Designing an antibody against a Crossiella phosphopantetheine-binding protein

The binder covers a mostly helical surface of the target, a phosphopantetheine-binding protein from an unclassified Crossiella, where hydrophobic side chains lie beside an acidic stretch. The binder is an antibody Fv. Every structure and outcome here is computed rather than measured.

Target: MEMVWDARFEALLRDALDGLPEDAPLTGQAELAALGLSSIRAMALLVALEREFDVEFDVEELDADMFTSPDSLWHALSGLMSTASH

Starting design: VH: EVQLVESGGGLVQPGGSLRLSCAASGYTFSKYHMHWVRQAPGKGLEWVGMIFPAIGLTRFNPNFKDRFTISADTSKNTAYLQMNSLRAEDTAVYYCATFIRKLRALDYWGQGTLVTVSS VL: DIQMTQSPSSLSASVGDRVTITCKSSQSIYYSSSGKNLLAWYQQKPGKAPKLLIYWASSLQSGVPSRFSGSGSGTDFTLTISSLQPEDFATYYCQQTLSSPWTFGQGTKVEIK

A model of the two together, with the target as the first chain:
């Protein structure tokens, strides 16, 4: 299943990547590690996503699978947005 | 089958530095947080900090910030505790520990390595 | 920081006794996302690493005898040994795992009377 994500998410994710040309599409199943998402960049990305979407990641027990692809990261973020709103 | 083995402990002078290692096997090292816990002789357990090796994210007990750092080398399945500016009160057995079933409870522990800081 | 206070600091008991150890957190450690109280209990014998007994306040770790049980919620937690055995003389620790630092209680030493 491909997810449709927020334009703000895509902008922040592209900022965290190093191997993606500006005009190249970012597909939902793209391998983020192959596109240059390093450990340091992933930490910065999580902080930026928290600020932009007003959510809080559970850094006490992160799910390594969420960093696989744009779809997996968006899925994790979307879950937090749903839980934060009543 | 999960095994954690600490090493690198020993005698060090105040103000010195020491790096401890935690070699992990029997599970996917990068997927689970690794914790460091210490115990001074005759005293209780004290949480030092943790690392999530997949992205290098660390959290620390505020008592140790700026003196201790935690890192990991996923190619060696090893976590490290770098201790700087050591003091006598840092004398302790240092354990590494983890959990692999989403328990938020430390079900696997190493045997510990002793650090002695003496004048 | 969430502080954990154990009571008593030590106790003496005979084989067969019912033993109760309490642990209080300075704030609730209920994690609404999982519906669990994030409280663990450990047993430690001299010269050995701690051994997990209880997770989520009341769930028994695999391989731990059923005479061990945990209860409580929010800020007040209890470890109970229903009939103390010779191998149960040890020091017991609680730990909250809701948020860093994952603080431990100061420990409770259970000694033979």
């Amino acid at each position: 299943m491909e997810m449709v994500w927020d334009a703000r998410f895509e902008a922040l994710l592209r900022d965290a990547l190093d191997g993606l040309p500006e005009d190249a599409p970012l597909t939902g199943q793209a391998e983020l590690a192959a596109l240059g998402l390093s450990s340091i960049r992933a930490m910065a990305l999580l902080v930026a996503l928290e600020r932009e979407f007003d959510v809080e990641f559970d850094v006490e027990e992160l799910d390594a699978d969420m960093f696989t692809s744009p779809d997996s990261l968006w899925h994790a973020l979307s879950g937090l947005m749903s839980t934060a709103s009543h | 089958e999960v095994q954690l083995v600490e090493s690198g402990g020993g005698l060090v002078q105040p103000g010195g530095s020491l790096r401890l290692s935690c070699a992990a096997s029997g599970y996917t090292f990068s997927k689970y947080h690794m914790h460091w816990v210490r115990q001074a002789p005759g005293k209780g357990l004290e949480w030092v900090g943790m690392i999530f090796p997949a992205i290098g994210l660390t959290r620390f007990n505020p008592n140790f910030k700026d003196r201790f750092t935690i890192s990991a080398d996923t190619s060696k399945n090893t976590a490290y505790l770098q201790m700087n500016s050591l003091r006598a009160e840092d004398t302790a057995v240092y354990y590494c520990a983890t959990f692999i079933r989403k328990l938020r409870a430390l079900d696997y522990w190493g045997q510990g390595t002793l650090v002695t800081v003496s004048s | 920081d969430i502080q954990m206070t154990q009571s008593p600091s030590s106790l003496s008991a005979s084989v067969g006794d019912r033993v109760t150890i309490t642990c209080k957190s300075s704030q609730s450690i209920y994690y609404s996302s999982s519906g669990k109280n994030l409280l663990a209990w450990y047993q430690q014998k001299p010269g050995k690493a701690p051994k997990l007994l209880i997770y989520w306040a009341s769930s028994l770790q695999s391989g731990v005898p059923s005479r061990f049980s945990g209860s409580g919620s929010g800020t007040d937690f209890t470890l109970t040994i229903s009939s103390l055995q010779p191998e149960d003389f040890a020091t017991y620790y609680c730990q909250q795992t809701l948020s860093s630092p994952w603080t431990f209680g100061q420990g409770t030493k259970v000694e033979i009377k």

Numbering is sequential along each chain. Binder residues are marked VH or VL, and all others belong to the target. The surface includes S39, A42, M43 and L46 on a helix, and the segment from D58 to F67, with L62 and D63 in a loop.

Round 1. Problem: Does VH K102R + R104S compromise recognition of the target? Solution: Yes, predicted recognition is severely compromised. In the starting design, these CDR-H3 residues both rest against E61, and VH R104 also forms salt bridges with D58 and E61. Serine is too short and lacks the charge to replace those bridges, a plausible cause, though the edits are not tested separately. The variant has no reliable pose, so its contacts are unknown.

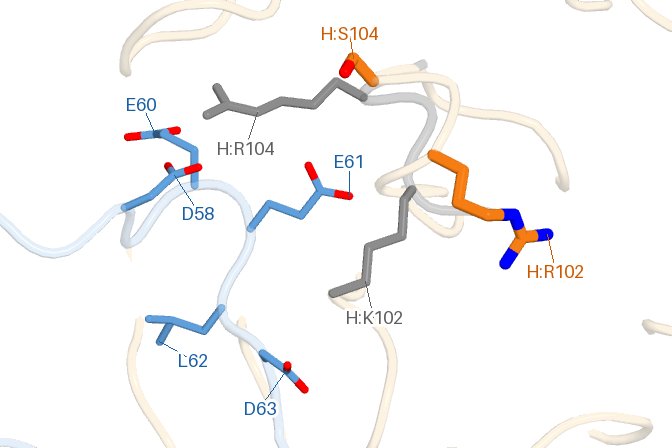
VH K102R + R104S overlaid on the earlier pose near target D58, E60 and E61, with old side chains gray, new ones orange and target residues blue. These views use one predicted model apiece and draw its polar contacts as dashes; only those that persist from model to model count as bonds in the text.

Round 2. Problem: What does VH R104K + VL L98M do to the strength of the complex? Solution: It greatly weakens the modelled complex, leaving no dependable pose. VL L98, in CDR-L3, only grazes E60. Lysine keeps the charge of VH R104 but lacks its broad guanidinium group, so charge alone may be insufficient here.

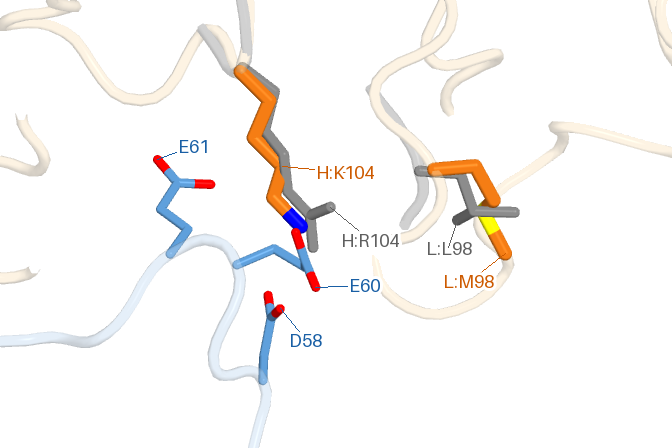
VH R104K + VL L98M overlaid on the earlier pose near target D58, E60 and E61.

Round 3. Problem: How would VH R104L + VL Y31H change the binder's engagement with the target? Solution: It sharply weakens predicted engagement, and the binder cannot be placed with confidence. Leucine cannot form salt bridges, while histidine may fall short of D58, to which VL Y31 hydrogen-bonds from CDR-L1. Either loss could matter.

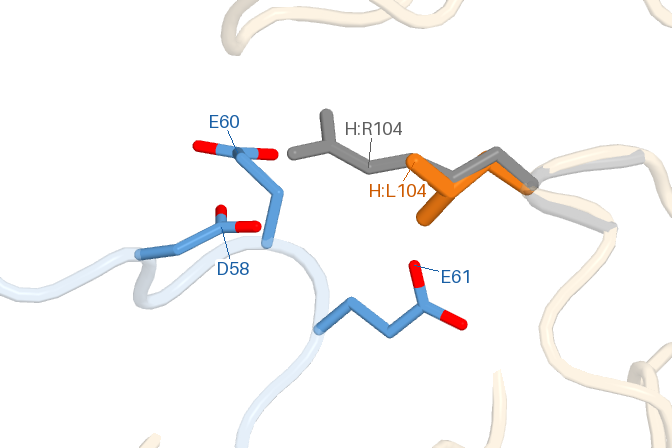
VH R104L overlaid on the earlier pose near target D58, E60 and E61.

Round 4. Problem: After VH L57F + L103D, how well does this binder bind? Solution: Probably far less well than before, since no trustworthy pose is predicted. VH L57, in CDR-H2, lies against M43 and V59, where a ring may be too bulky. VH L103, in CDR-H3, skims E61, which could repel an aspartate.

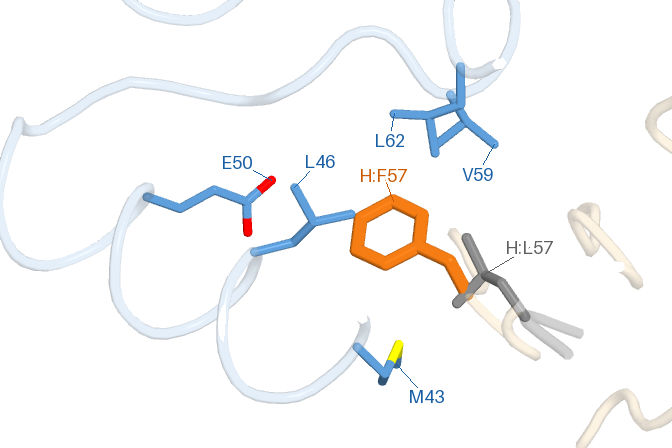
VH L57F near target M43, L46, V59 and L62.

Round 5. Problem: Is binding impaired by VH K102M + VL S100N? Solution: Yes, predicted binding is badly impaired, and the pose is uncertain. Methionine removes a positive charge beside E61. VL S100, in CDR-L3, hydrogen-bonds to E60 through both backbone and side chain, an arrangement the larger asparagine might disturb.

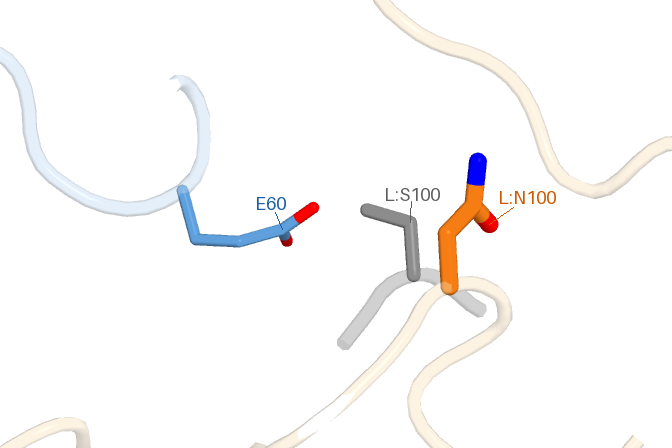
VL S100N overlaid on the earlier pose near target E60.

Round 6. Problem: Does VH A54E + I55A compromise recognition of the target? Solution: Yes, modelled recognition falls steeply, with no credible pose. VH I55, in CDR-H2, nestles against S39, A42, M43 and F67, and alanine would probably leave much of that patch unfilled. VH A54 only brushes S39 and A64, and glutamate there adds negative charge near an already acidic surface.

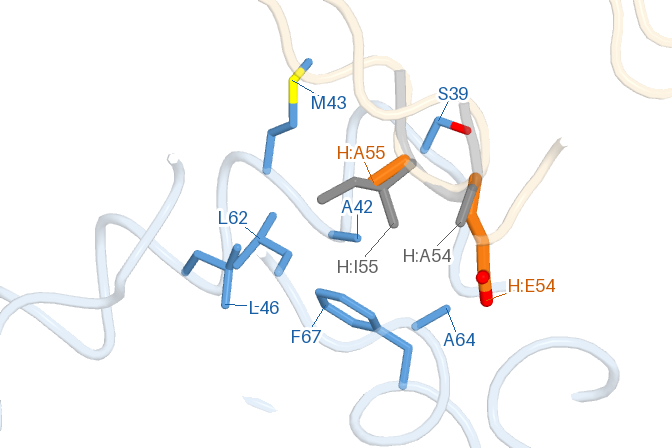
VH A54E + I55A overlaid on the earlier pose near target S39, M43, A64 and F67.

Round 7. Problem: What does VH G56P + VL S99F do to the strength of the complex? Solution: It is predicted to weaken it greatly, with no settled pose. VH G56 hardly meets S39 and M43, and VL S99 hardly meets E60, so their contacts explain little. Proline may distort CDR-H2, or phenylalanine may crowd CDR-L3.

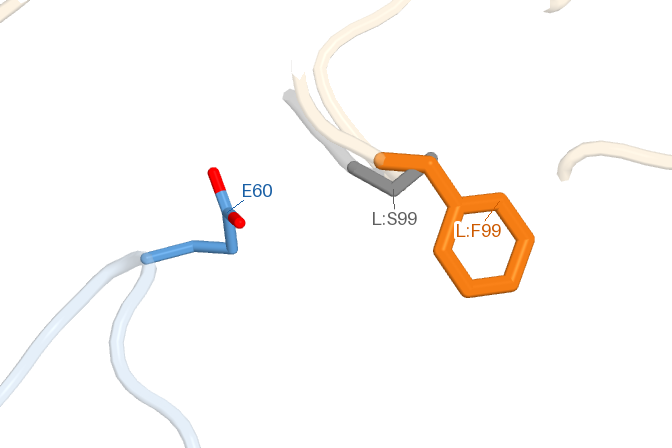
VL S99F overlaid on the earlier pose near target E60.

Round 8. Problem: How would VH L57A + R59T change the binder's engagement with the target? Solution: It strengthens predicted engagement, and both edits enter the best design so far. The smaller CDR-H2 residues keep the old contacts, VH A57 with M43 and V59, and VH T59 with V59. VH H33 and M50 now also pack against V59, and VH F52 reaches D63, while VH H33 loses packing with E61 and L62, and VH F99 with E61. Trimming bulk may let the heavy chain settle around V59, though neither edit can be credited alone.

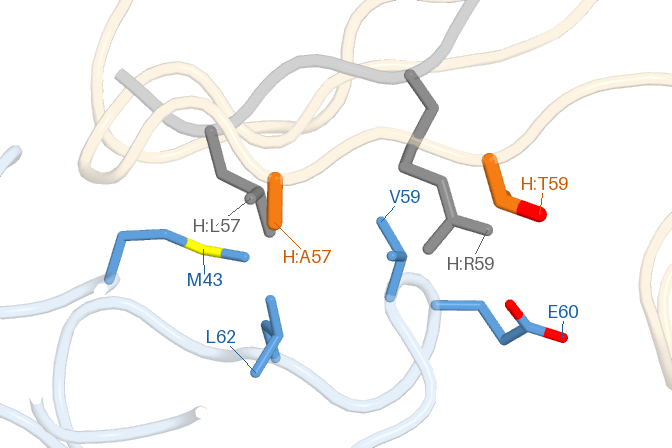
VH L57A + R59T near target M43, V59, E60 and L62.

Round 9. Problem: After VH T59R + VL L98W, how well does this binder bind? Solution: Probably less well than the round 8 design, by prediction. The restored arginine still touches V59, but tryptophan makes no lasting contact where leucine grazed E60. VH R101 gains a salt bridge with E61, and VH H33 regains L62. However, VH K102 loses its salt bridge with D63, VL Y31 its hydrogen bond with E61, and VL S100 its backbone bond with E60. The added bulk may shift the binder unfavorably.

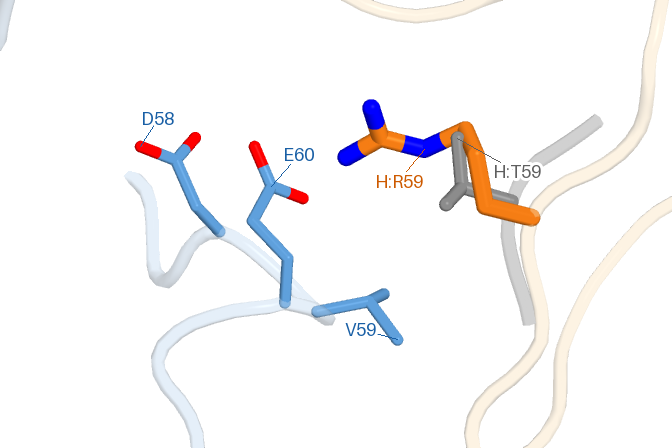
VH T59R near target D58, V59 and E60.

Round 10. Problem: Is binding impaired by VH H33Q + R104Y? Solution: Yes, expected binding is heavily impaired, and no reliable pose emerges. In the best design so far, VH H33 of CDR-H1 hydrogen-bonds to the V59 backbone and packs against V59 and E60, a fit that flexible glutamine may not reproduce. Tyrosine cannot supply the salt bridge between VH R104 and E61.

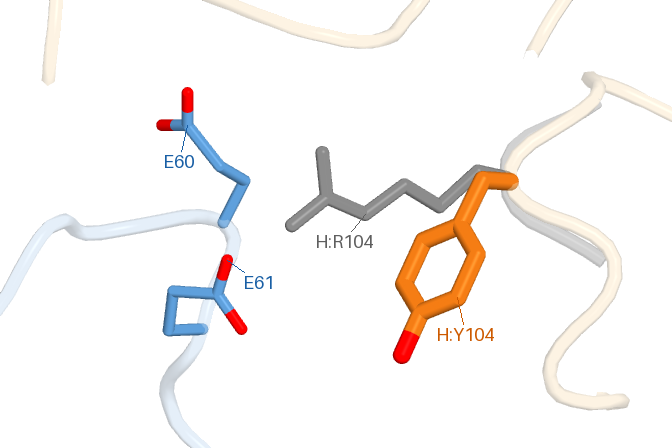
VH R104Y overlaid on the earlier pose near target E60 and E61.

Round 11. Problem: Does VH R104T + VL Y31F compromise recognition of the target? Solution: Yes, computed recognition is much poorer, with the pose unresolved. Threonine removes the charge that pairs with E61, and phenylalanine removes the hydroxyl suited to hydrogen-bonding with it. That carboxylate is probably left short of partners.

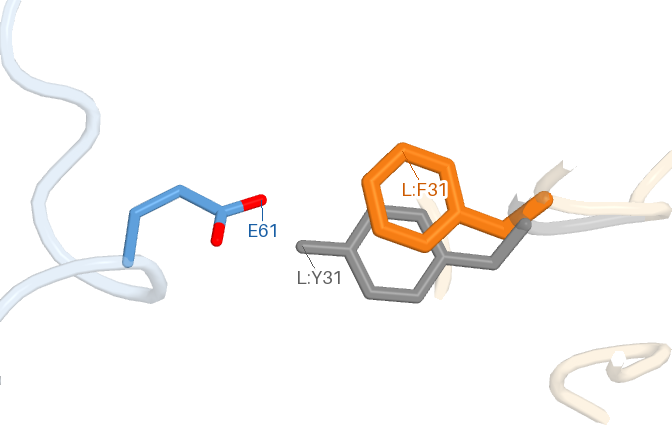
VL Y31F overlaid on the earlier pose near target E61.

Round 12. Problem: What does VH A57L + R104Y do to the strength of the complex? Solution: It weakens the predicted complex drastically, and no pose is convincing. Leucine against M43 and V59 was compatible with a pose in the starting design, so suspicion falls more on the lost salt bridge with E61.

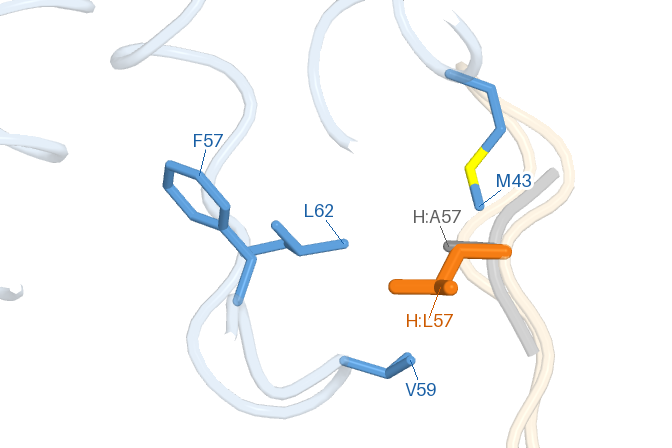
VH A57L overlaid on the earlier pose near target M43, V59 and L62.

Round 13. Problem: How would VH R104P + VL Y31L change the binder's engagement with the target? Solution: It greatly weakens modelled engagement, leaving the placement in doubt. Neither new side chain can replace the old polar contacts with E61, and proline may also bend CDR-H3.

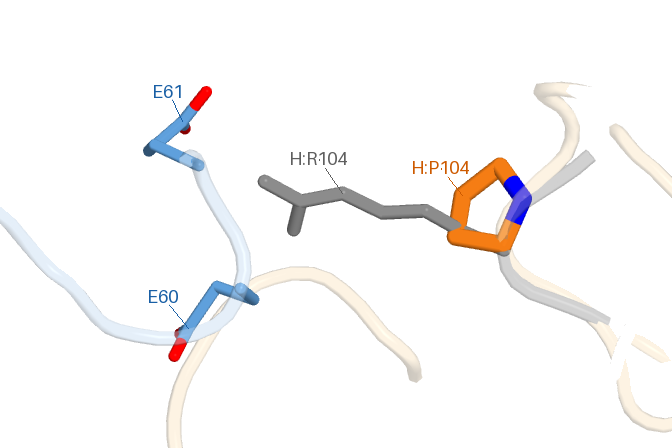
VH R104P overlaid on the earlier pose near target E60 and E61.

Round 14. Problem: After VH F52W + I55M, how well does this binder bind? Solution: Probably much less well, as the prediction finds no dependable pose. VH F52, in CDR-H2, lies across L62, D63 and A64, while VH I55 contacts A42, M43, L62 and F67. Both replacements remain hydrophobic, which suggests that shape matters: tryptophan is larger, and methionine is flexible and unbranched.

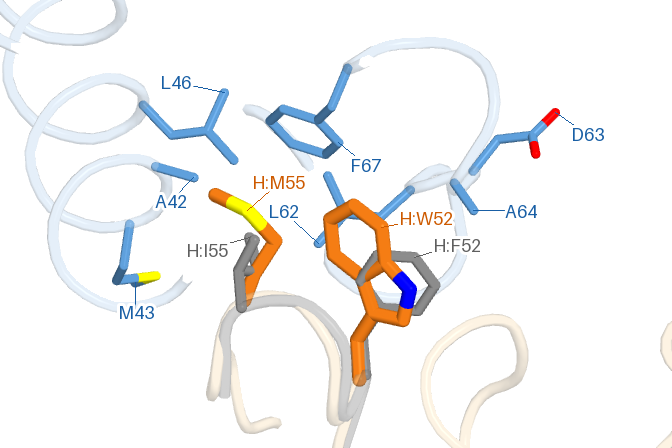
VH F52W + I55M overlaid on the earlier pose near target M43, L62, A64 and F67.

Round 15. Problem: Is binding impaired by VH I55N + VL S99K? Solution: Yes, predicted binding drops sharply, with no credible pose. Asparagine would put a polar amide into the hydrophobic patch that VH I55 occupies. That seems the likelier cause, since VL S99 only skims E60.

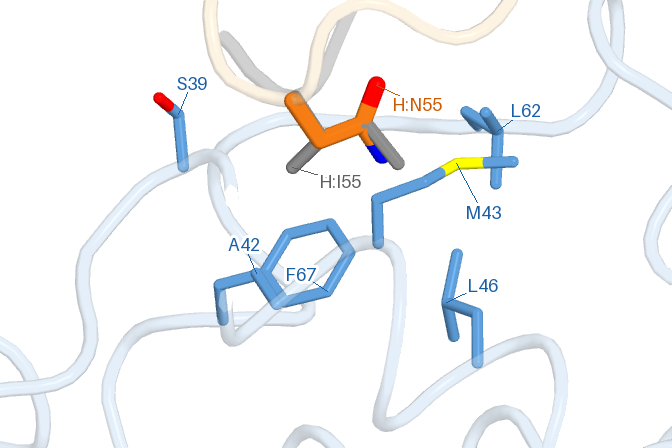
VH I55N overlaid on the earlier pose near target A42, M43, L62 and F67.

Round 16. Problem: Does VH A54L + VL S99K compromise recognition of the target? Solution: No, predicted recognition improves, and both edits are kept. Where alanine only brushed S39, VH L54 packs against A64 and F67, plausibly extending the hydrophobic contact. VL K99 still only skims E60, and VH K102 gains a salt bridge with D65. The contacts point toward the leucine, but its effect is not isolated. Lysine's presence here also supports blaming VH I55N in round 15.

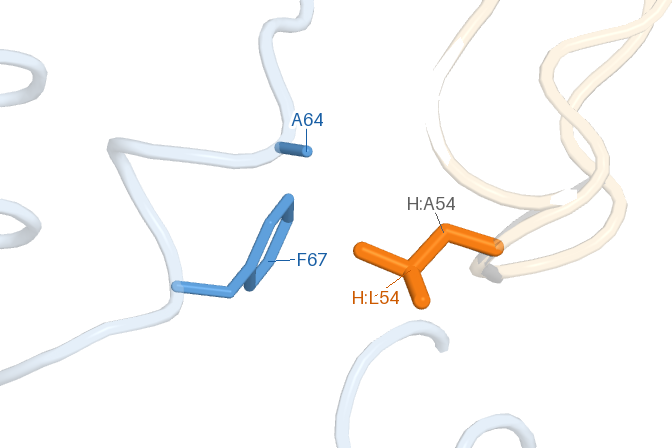
VH A54L near target A64 and F67.

The best design overall carries VH A54L + L57A + R59T and VL S99K. Its predicted binding is far better than that of the starting design, although the modelled interface is only moderately confident.

Final design: VH: EVQLVESGGGLVQPGGSLRLSCAASGYTFSKYHMHWVRQAPGKGLEWVGMIFPLIGATTFNPNFKDRFTISADTSKNTAYLQMNSLRAEDTAVYYCATFIRKLRALDYWGQGTLVTVSS VL: DIQMTQSPSSLSASVGDRVTITCKSSQSIYYSSSGKNLLAWYQQKPGKAPKLLIYWASSLQSGVPSRFSGSGSGTDFTLTISSLQPEDFATYYCQQTLKSPWTFGQGTKVEIK

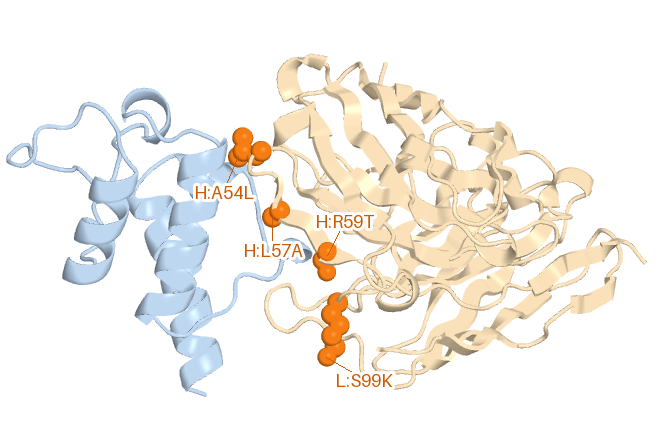
The whole final complex, with the target pale blue, the binder pale orange and side chains that differ from the start as orange spheres.

On the target's hydrophobic side, the predictions favor isoleucine at VH 55 against A42, M43, L46, L62 and F67, leucine at VH 54 against A64 and F67, and phenylalanine at VH 52 over L62 to A64. Around V59, they favor small residues at VH 57 and 59, with VH M50 packing alongside and VH H33 bonding to the backbone.

On the acidic side, they favor positive charges and hydrogen-bond donors: VH R104 and VL Y31 at E61, VL S100 at E60, and VH K102 at D63 and D65. Every variant replacing VH R104 fares far worse, even with lysine, as does every variant replacing VH I55 or VL Y31. Edits always come in pairs, so individual blame remains an inference. With that caution, the predictions argue against replacing those residues, adding acidic side chains near the interface, or introducing large rings or proline into these loops.